Scientist: How does a small helical binder grip a surface where acidic and basic side chains crowd around a few hydrophobic patches? That is the problem posed by tubulin-specific chaperone A from Saccharomycetales.

The target sequence is: MPPSTLEIKVNAIKRLTKERGIYAQEVKDQQAQVQALKDQDADVYEIKKQEEVLEEGQRMIPELEDKIATHRQALKEYLETYSGDEDVTEAKELVA

The starting 90-residue minibinder is: SAREEVVRLLRELRGNPRLLRRVLRRLEVRAYDSEGTDEAAMVLGEAIDATGDEERFERLLERFREVLREVDDRIAEEYLEIIEKLRRRQ

Modelled complex:
Amino acid sequence: MPPSTLEIKVNAIKRLTKERGIYAQEVKDQQAQVQALKDQDADVYEIKKQEEVLEEGQRMIPELEDKIATHRQALKEYLETYSGDEDVTEAKELVA
Amino acid sequence: SAREEVVRLLRELRGNPRLLRRVLRRLEVRAYDSEGTDEAAMVLGEAIDATGDEERFERLLERFREVLREVDDRIAEEYLEIIEKLRRRQ
Repeated sequence: MPPSTLEIKVNAIKRLTKERGIYAQEVKDQQAQVQALKDQDADVYEIKKQEEVLEEGQRMIPELEDKIATHRQALKEYLETYSGDEDVTEAKELVA
Repeated sequence: SAREEVVRLLRELRGNPRLLRRVLRRLEVRAYDSEGTDEAAMVLGEAIDATGDEERFERLLERFREVLREVDDRIAEEYLEIIEKLRRRQ
């Protein structure tokens, strides 16, 4: 059974928020890894490779924040005219 | 095709669950960028949750394959590029 529009919008916010938390932790771990490699005088090309991974993760955070905000606004607008019979409690909490 | 290659590579990555989950997460985030890919994003999210369940994961891969038939070729090519990029960083 295909998901409803409400289910899709609610799921998007929940998943993106979870992913933001996961990426934030991965950035923190990657920062520690890069520093450990430098402290060990690891190969300069390996350090550069790991710095590129770190920078990509850092760029993902503001991108995820923008996506979450966009999806929250879309859900808020959708709820303003919602006339269906689905339970909207969680949706309303996400946009509060 | 890019669509077939994406599914094949995801199936191959079952031997490396940590990389598989990183790939699936990145694809999921990208899928929330594009109109017409909301179902792909949901299937990818379920697949992340199912990486430890071989039978369920295979069913989700088949569902993902079906969803990919409905997306633009450029989107499938972007997914392929993401997979290849993350594999190289390993």

Colleague: It has to match the charges while covering the nonpolar surface. Every structure and outcome here is a computed prediction, with no measured affinity behind it.

Scientist: Each round makes a substitution in the binder and compares it with the reference, the best design so far. What does R89N do?

Colleague: It underperforms in silico by a wide margin. R89, in helix 5, forms a salt bridge with target E56, whereas asparagine finds no lasting partner. Shorter and neutral, it probably cannot replace arginine's reach and charge.

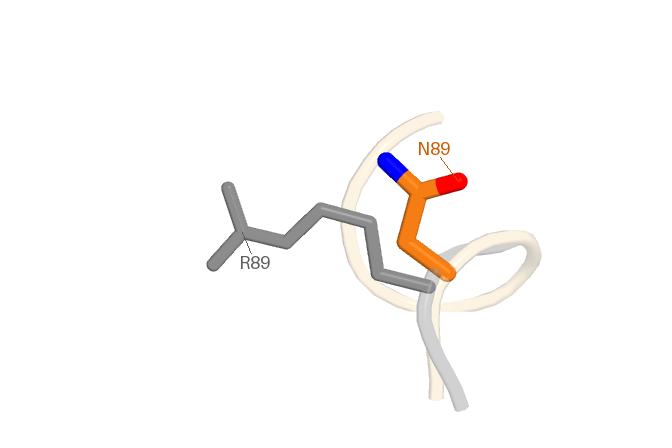
R89N, with the old binder overlaid on the new pose; close-ups show old side chains in gray, new ones in orange and any target residues in blue. Each close-up shows one of several predicted models, with close polar atoms joined by dashes; the discussion ignores those that don't recur across predictions.

Scientist: And K85E, in the same helix?

Colleague: That underperforms heavily in silico. K85 also pairs with target E56, and with glutamate there the binder cannot be placed reliably. Turning attraction into repulsion is a plausible cause.

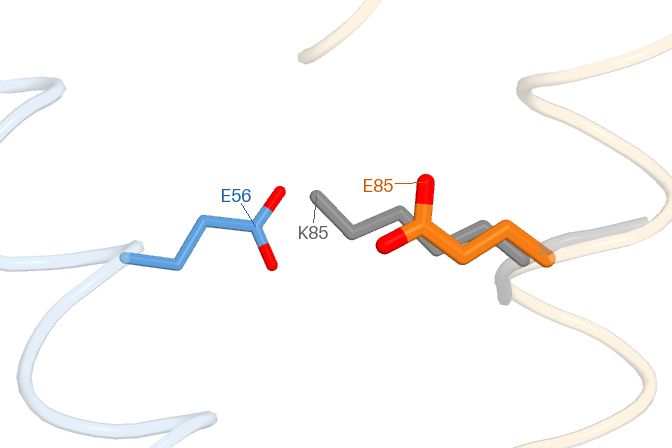
K85E and target E56, with the variant overlaid on the earlier design's pose.

Scientist: What about G45D, in helix 3?

Colleague: In silico it underperforms badly. G45 hydrogen-bonds to target R15 through its backbone, while the variant has no dependable binding pose. Aspartate might seem a natural partner for arginine, but this close approach may leave no room for it.

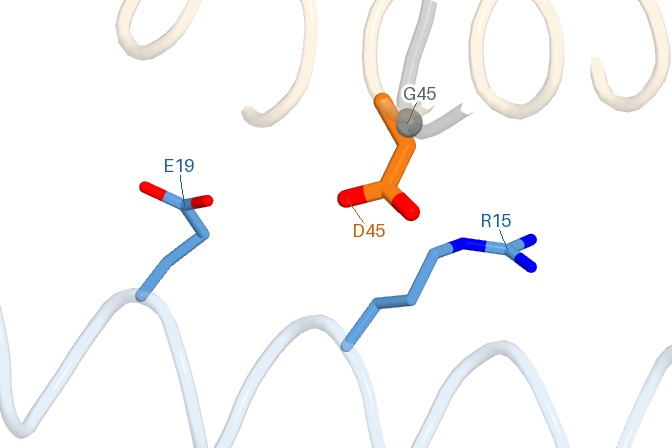
G45D with target R15 and E19.

Scientist: How does R26A fare, in helix 2?

Colleague: It greatly underperforms in silico. R26 pairs its charged tip with target E56 and lies against target M60. Alanine only grazes M60, so it seems to give up both the electrostatic and the packing role.

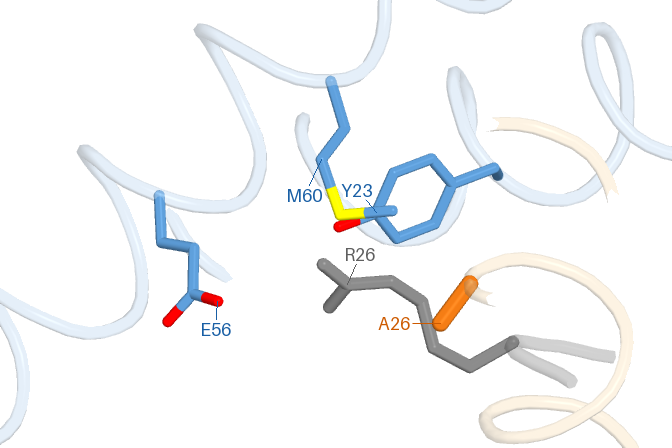
R26A with target Y23, E56 and M60.

Scientist: And V23I, also in helix 2?

Colleague: It underperforms sharply in silico. V23 has no persistent contact with the target, yet isoleucine leaves the pose uncertain. The contacts don't explain this, though the extra bulk could disturb the binder's own packing.

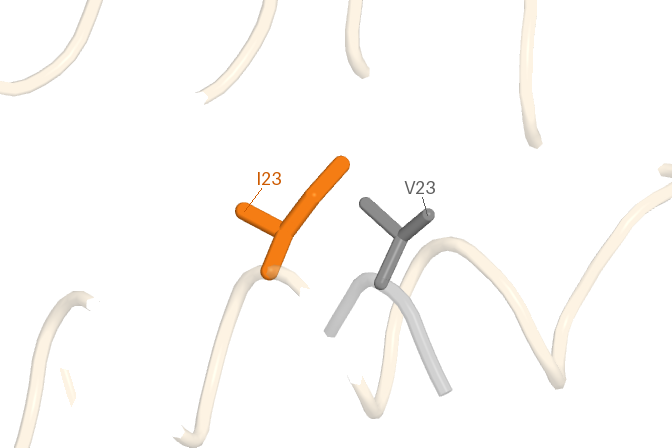
The binder around V23I.

Scientist: What happens with D33W, in the loop after helix 2?

Colleague: The variant underperforms in silico. Aspartate's salt bridge to target K67 gives way to tryptophan resting against E63 and K67, and binder V29 loses its packing with target M60 and K67. The large ring may displace its neighbours.

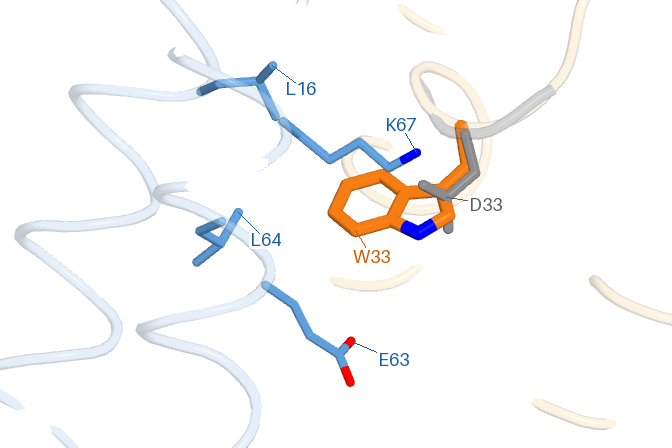
D33W with target L16, E63, L64 and K67.

Scientist: What does R26V do?

Colleague: It underperforms in silico. Valine merely brushes target Y23, replacing arginine's contacts with E56 and M60, and binder V29 also leaves M60. Together with alanine, this suggests that a short nonpolar side chain cannot stand in for arginine here.

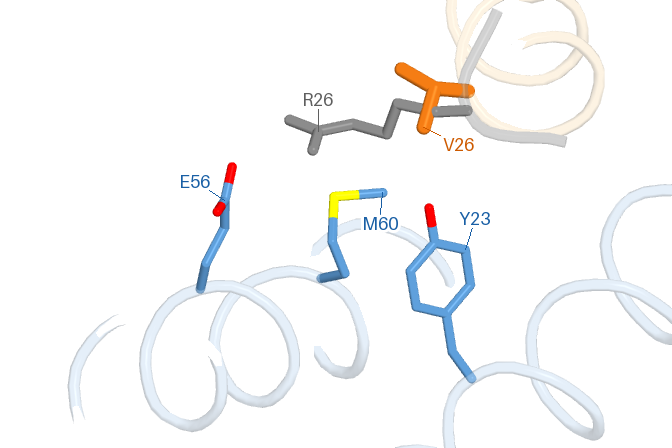
R26V with target Y23, E56 and M60.

Scientist: And D33S?

Colleague: It outperforms in silico and becomes the reference. Serine gives up the salt bridge and only skims target K67 and H71. However, binder Y32 gains a backbone hydrogen bond to K67, and binder D38 bonds to H71, although D38 leaves target I8 and binder D49 leaves target K18. A small polar residue may let the loop settle where aspartate and tryptophan do not.

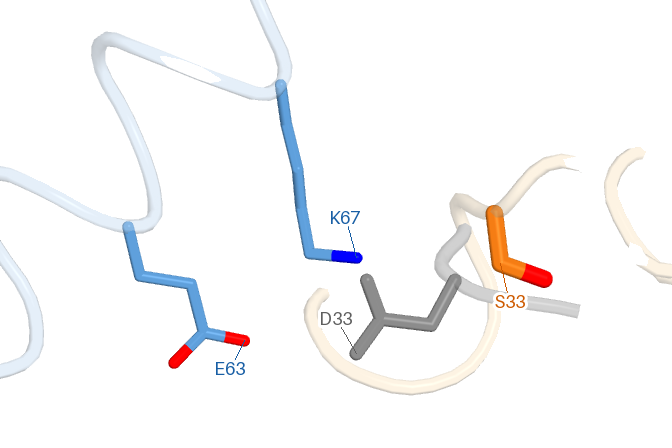
D33S with target E63 and K67.

Scientist: With serine carried forward, what about E28D, in helix 2?

Colleague: In silico it underperforms by a long way. E28 lies against target R15 and E19 and forms a salt bridge with R15. Aspartate loses those contacts but stays near the like charge of E19, and binder Y32 loses its hydrogen bonds to target N11 and K67. Despite new salt bridges elsewhere, glutamate's extra methylene appears important.

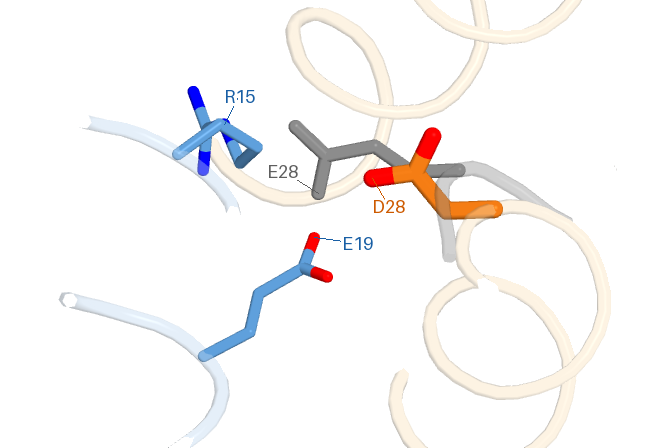
E28D with target R15 and E19.

Scientist: How does V43Y do, in helix 3?

Colleague: It comes out about level in silico, so the reference stands. Valine makes no sustained target contact, and tyrosine just grazes target P3. The pose shifts, with binder R25 trading its packing on target E19 and I22 for a salt bridge to E26, to no evident net benefit.

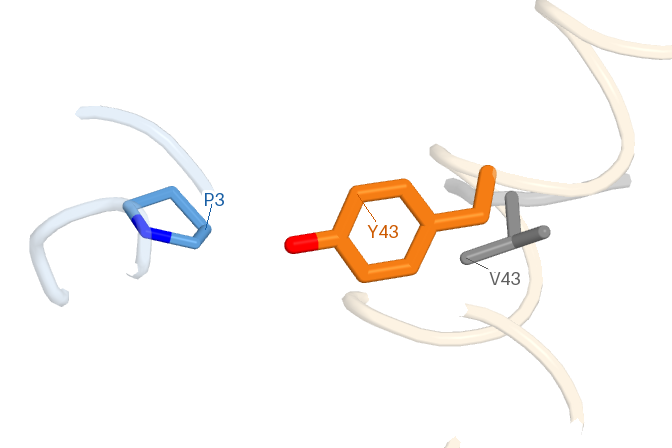
V43Y with target P3.

Scientist: And R63F, in helix 4?

Colleague: Performance in silico is essentially unchanged. Arginine only brushes target P3, and phenylalanine makes no regular contact, so the position looks peripheral.

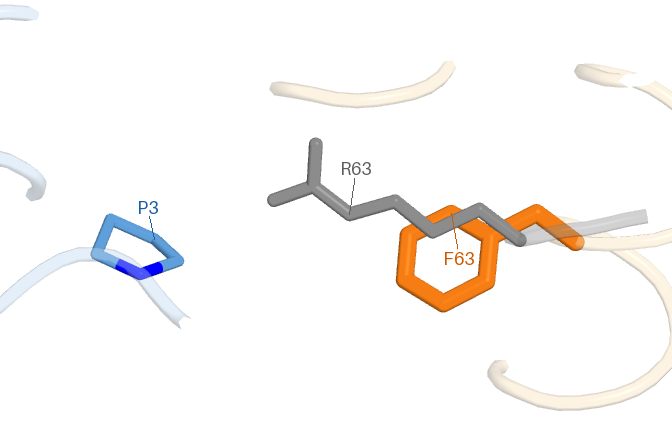
R63F with target P3.

Scientist: What about Y32S, in the loop?

Colleague: It underperforms severely in silico. Y32 covers target A12, R15 and L16, hydrogen-bonds to N11, and reaches K67 through its backbone. Serine retains only the L16 contact, and binder D49 loses its salt bridge to R15. The broad ring probably anchors this region.

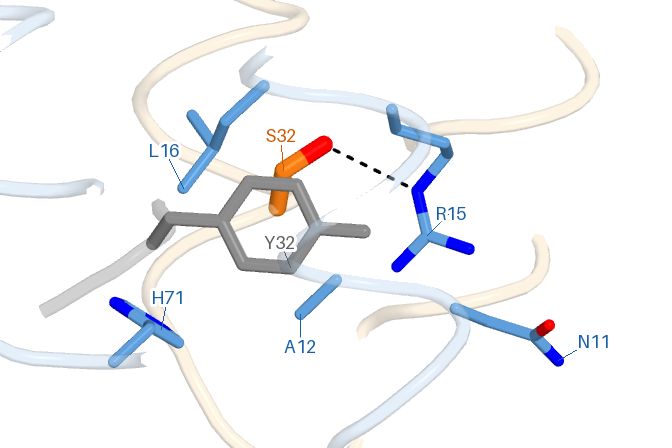
Y32S with target N11, A12, R15, L16 and H71.

Scientist: What does D49E do, in helix 3?

Colleague: It roughly ties in silico and is not kept. Aspartate pairs with target R15, while the longer glutamate reaches both R15 and K18. An added salt bridge need not help, perhaps because ordering a flexible side chain and displacing water offset the attraction.

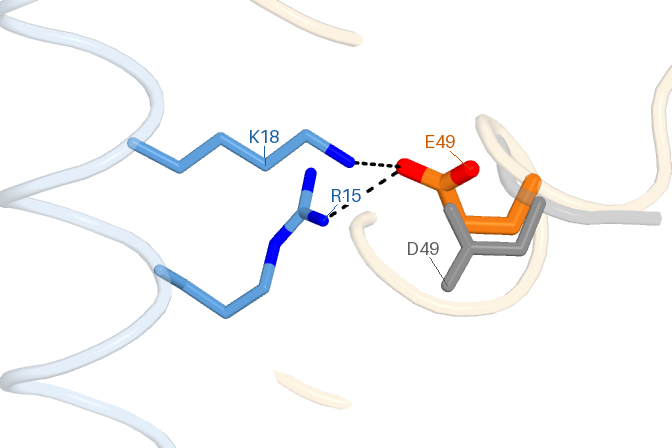
D49E with target R15 and K18.

Scientist: And its neighbour, I48F?

Colleague: There is little difference in silico. Isoleucine lightly touches target R15 and E19, and phenylalanine only R15. Binder R25 again exchanges packing for a salt bridge to target E26. The ring seems to find no pocket to fill.

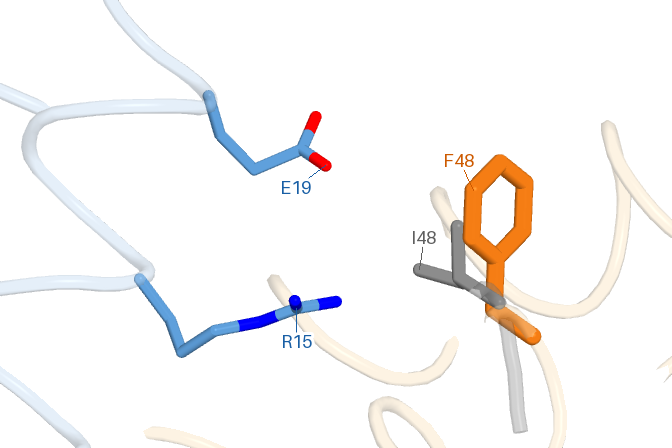
I48F with target R15 and E19.

Scientist: How does Y32R fare?

Colleague: It markedly underperforms in silico. Arginine preserves the contacts with target N11, A12, R15 and L16, but the backbone bond to K67 disappears, and binder V29 loses its packing with target M60 and K67. A positive charge beside R15 may be unwelcome. Like serine, arginine also lacks the rigid ring that may hold this loop in place.

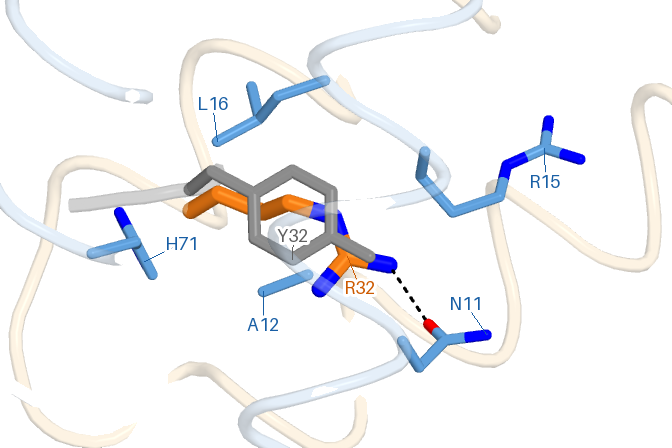
Y32R with target N11, A12, R15, L16 and H71.

Scientist: What about M42Y, in helix 3?

Colleague: That outperforms in silico and becomes the reference. Tyrosine lies against target P3, I8 and N11, just as methionine does. Elsewhere, binder V29 gains a backbone hydrogen bond to target K67, binder Y32 meets H71, and binder R25 gains E26 while leaving Y23. The stiffer, broader side chain may seat the binder better on the same patch.

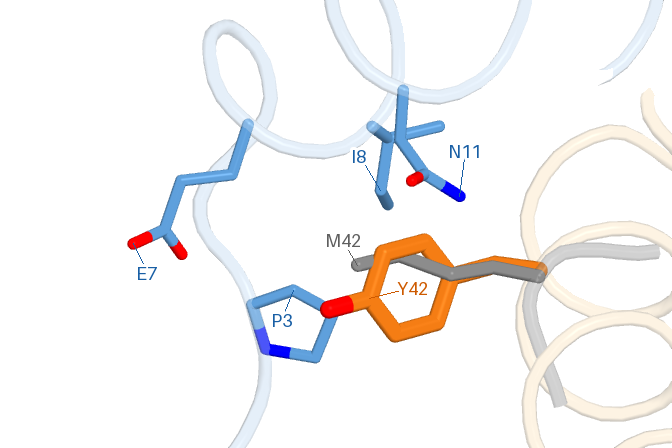
M42Y with target P3, E7, I8 and N11.

Scientist: Which design is best overall?

Colleague: The one carrying D33S/M42Y. It far outperforms the start in silico, and its interface is predicted with confidence.

Its sequence is: SAREEVVRLLRELRGNPRLLRRVLRRLEVRAYSSEGTDEAAYVLGEAIDATGDEERFERLLERFREVLREVDDRIAEEYLEIIEKLRRRQ

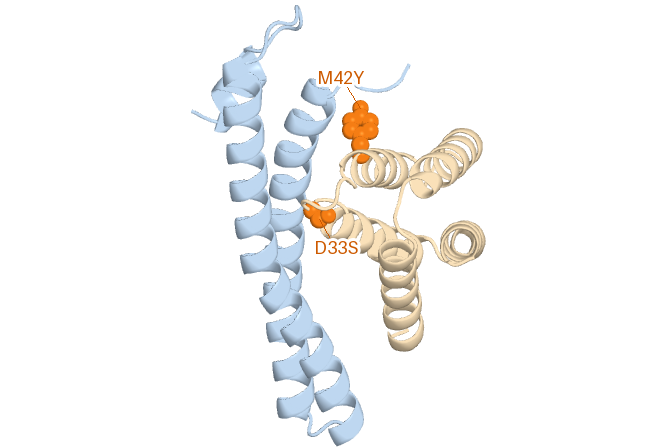
The final complex, with the target pale blue, the binder pale orange and the side chains that differ from the start as orange spheres.

Scientist: So what does this target want from a binder?

Colleague: The predictions favor long, positive side chains at binder positions 26, 85 and 89, gathered around target E56. On the basic side, they favor glutamate at 28 and either acidic residue at 49, facing target R15. Between them, binder V29 covers target M60 and L64, and binder R25 meets target E19, I22 and E26, though neither position is varied here.

They also favor tyrosine at 32, over target A12 and L16, tyrosine at 42, against target P3 and I8, and a small serine at 33. Glycine at 45 and valine at 23 are best kept. Avoid shortening or reversing the charged anchors, removing the ring at 32, or crowding position 33. Aromatic residues at the fringe positions 43, 48 and 63 bring no predicted gain.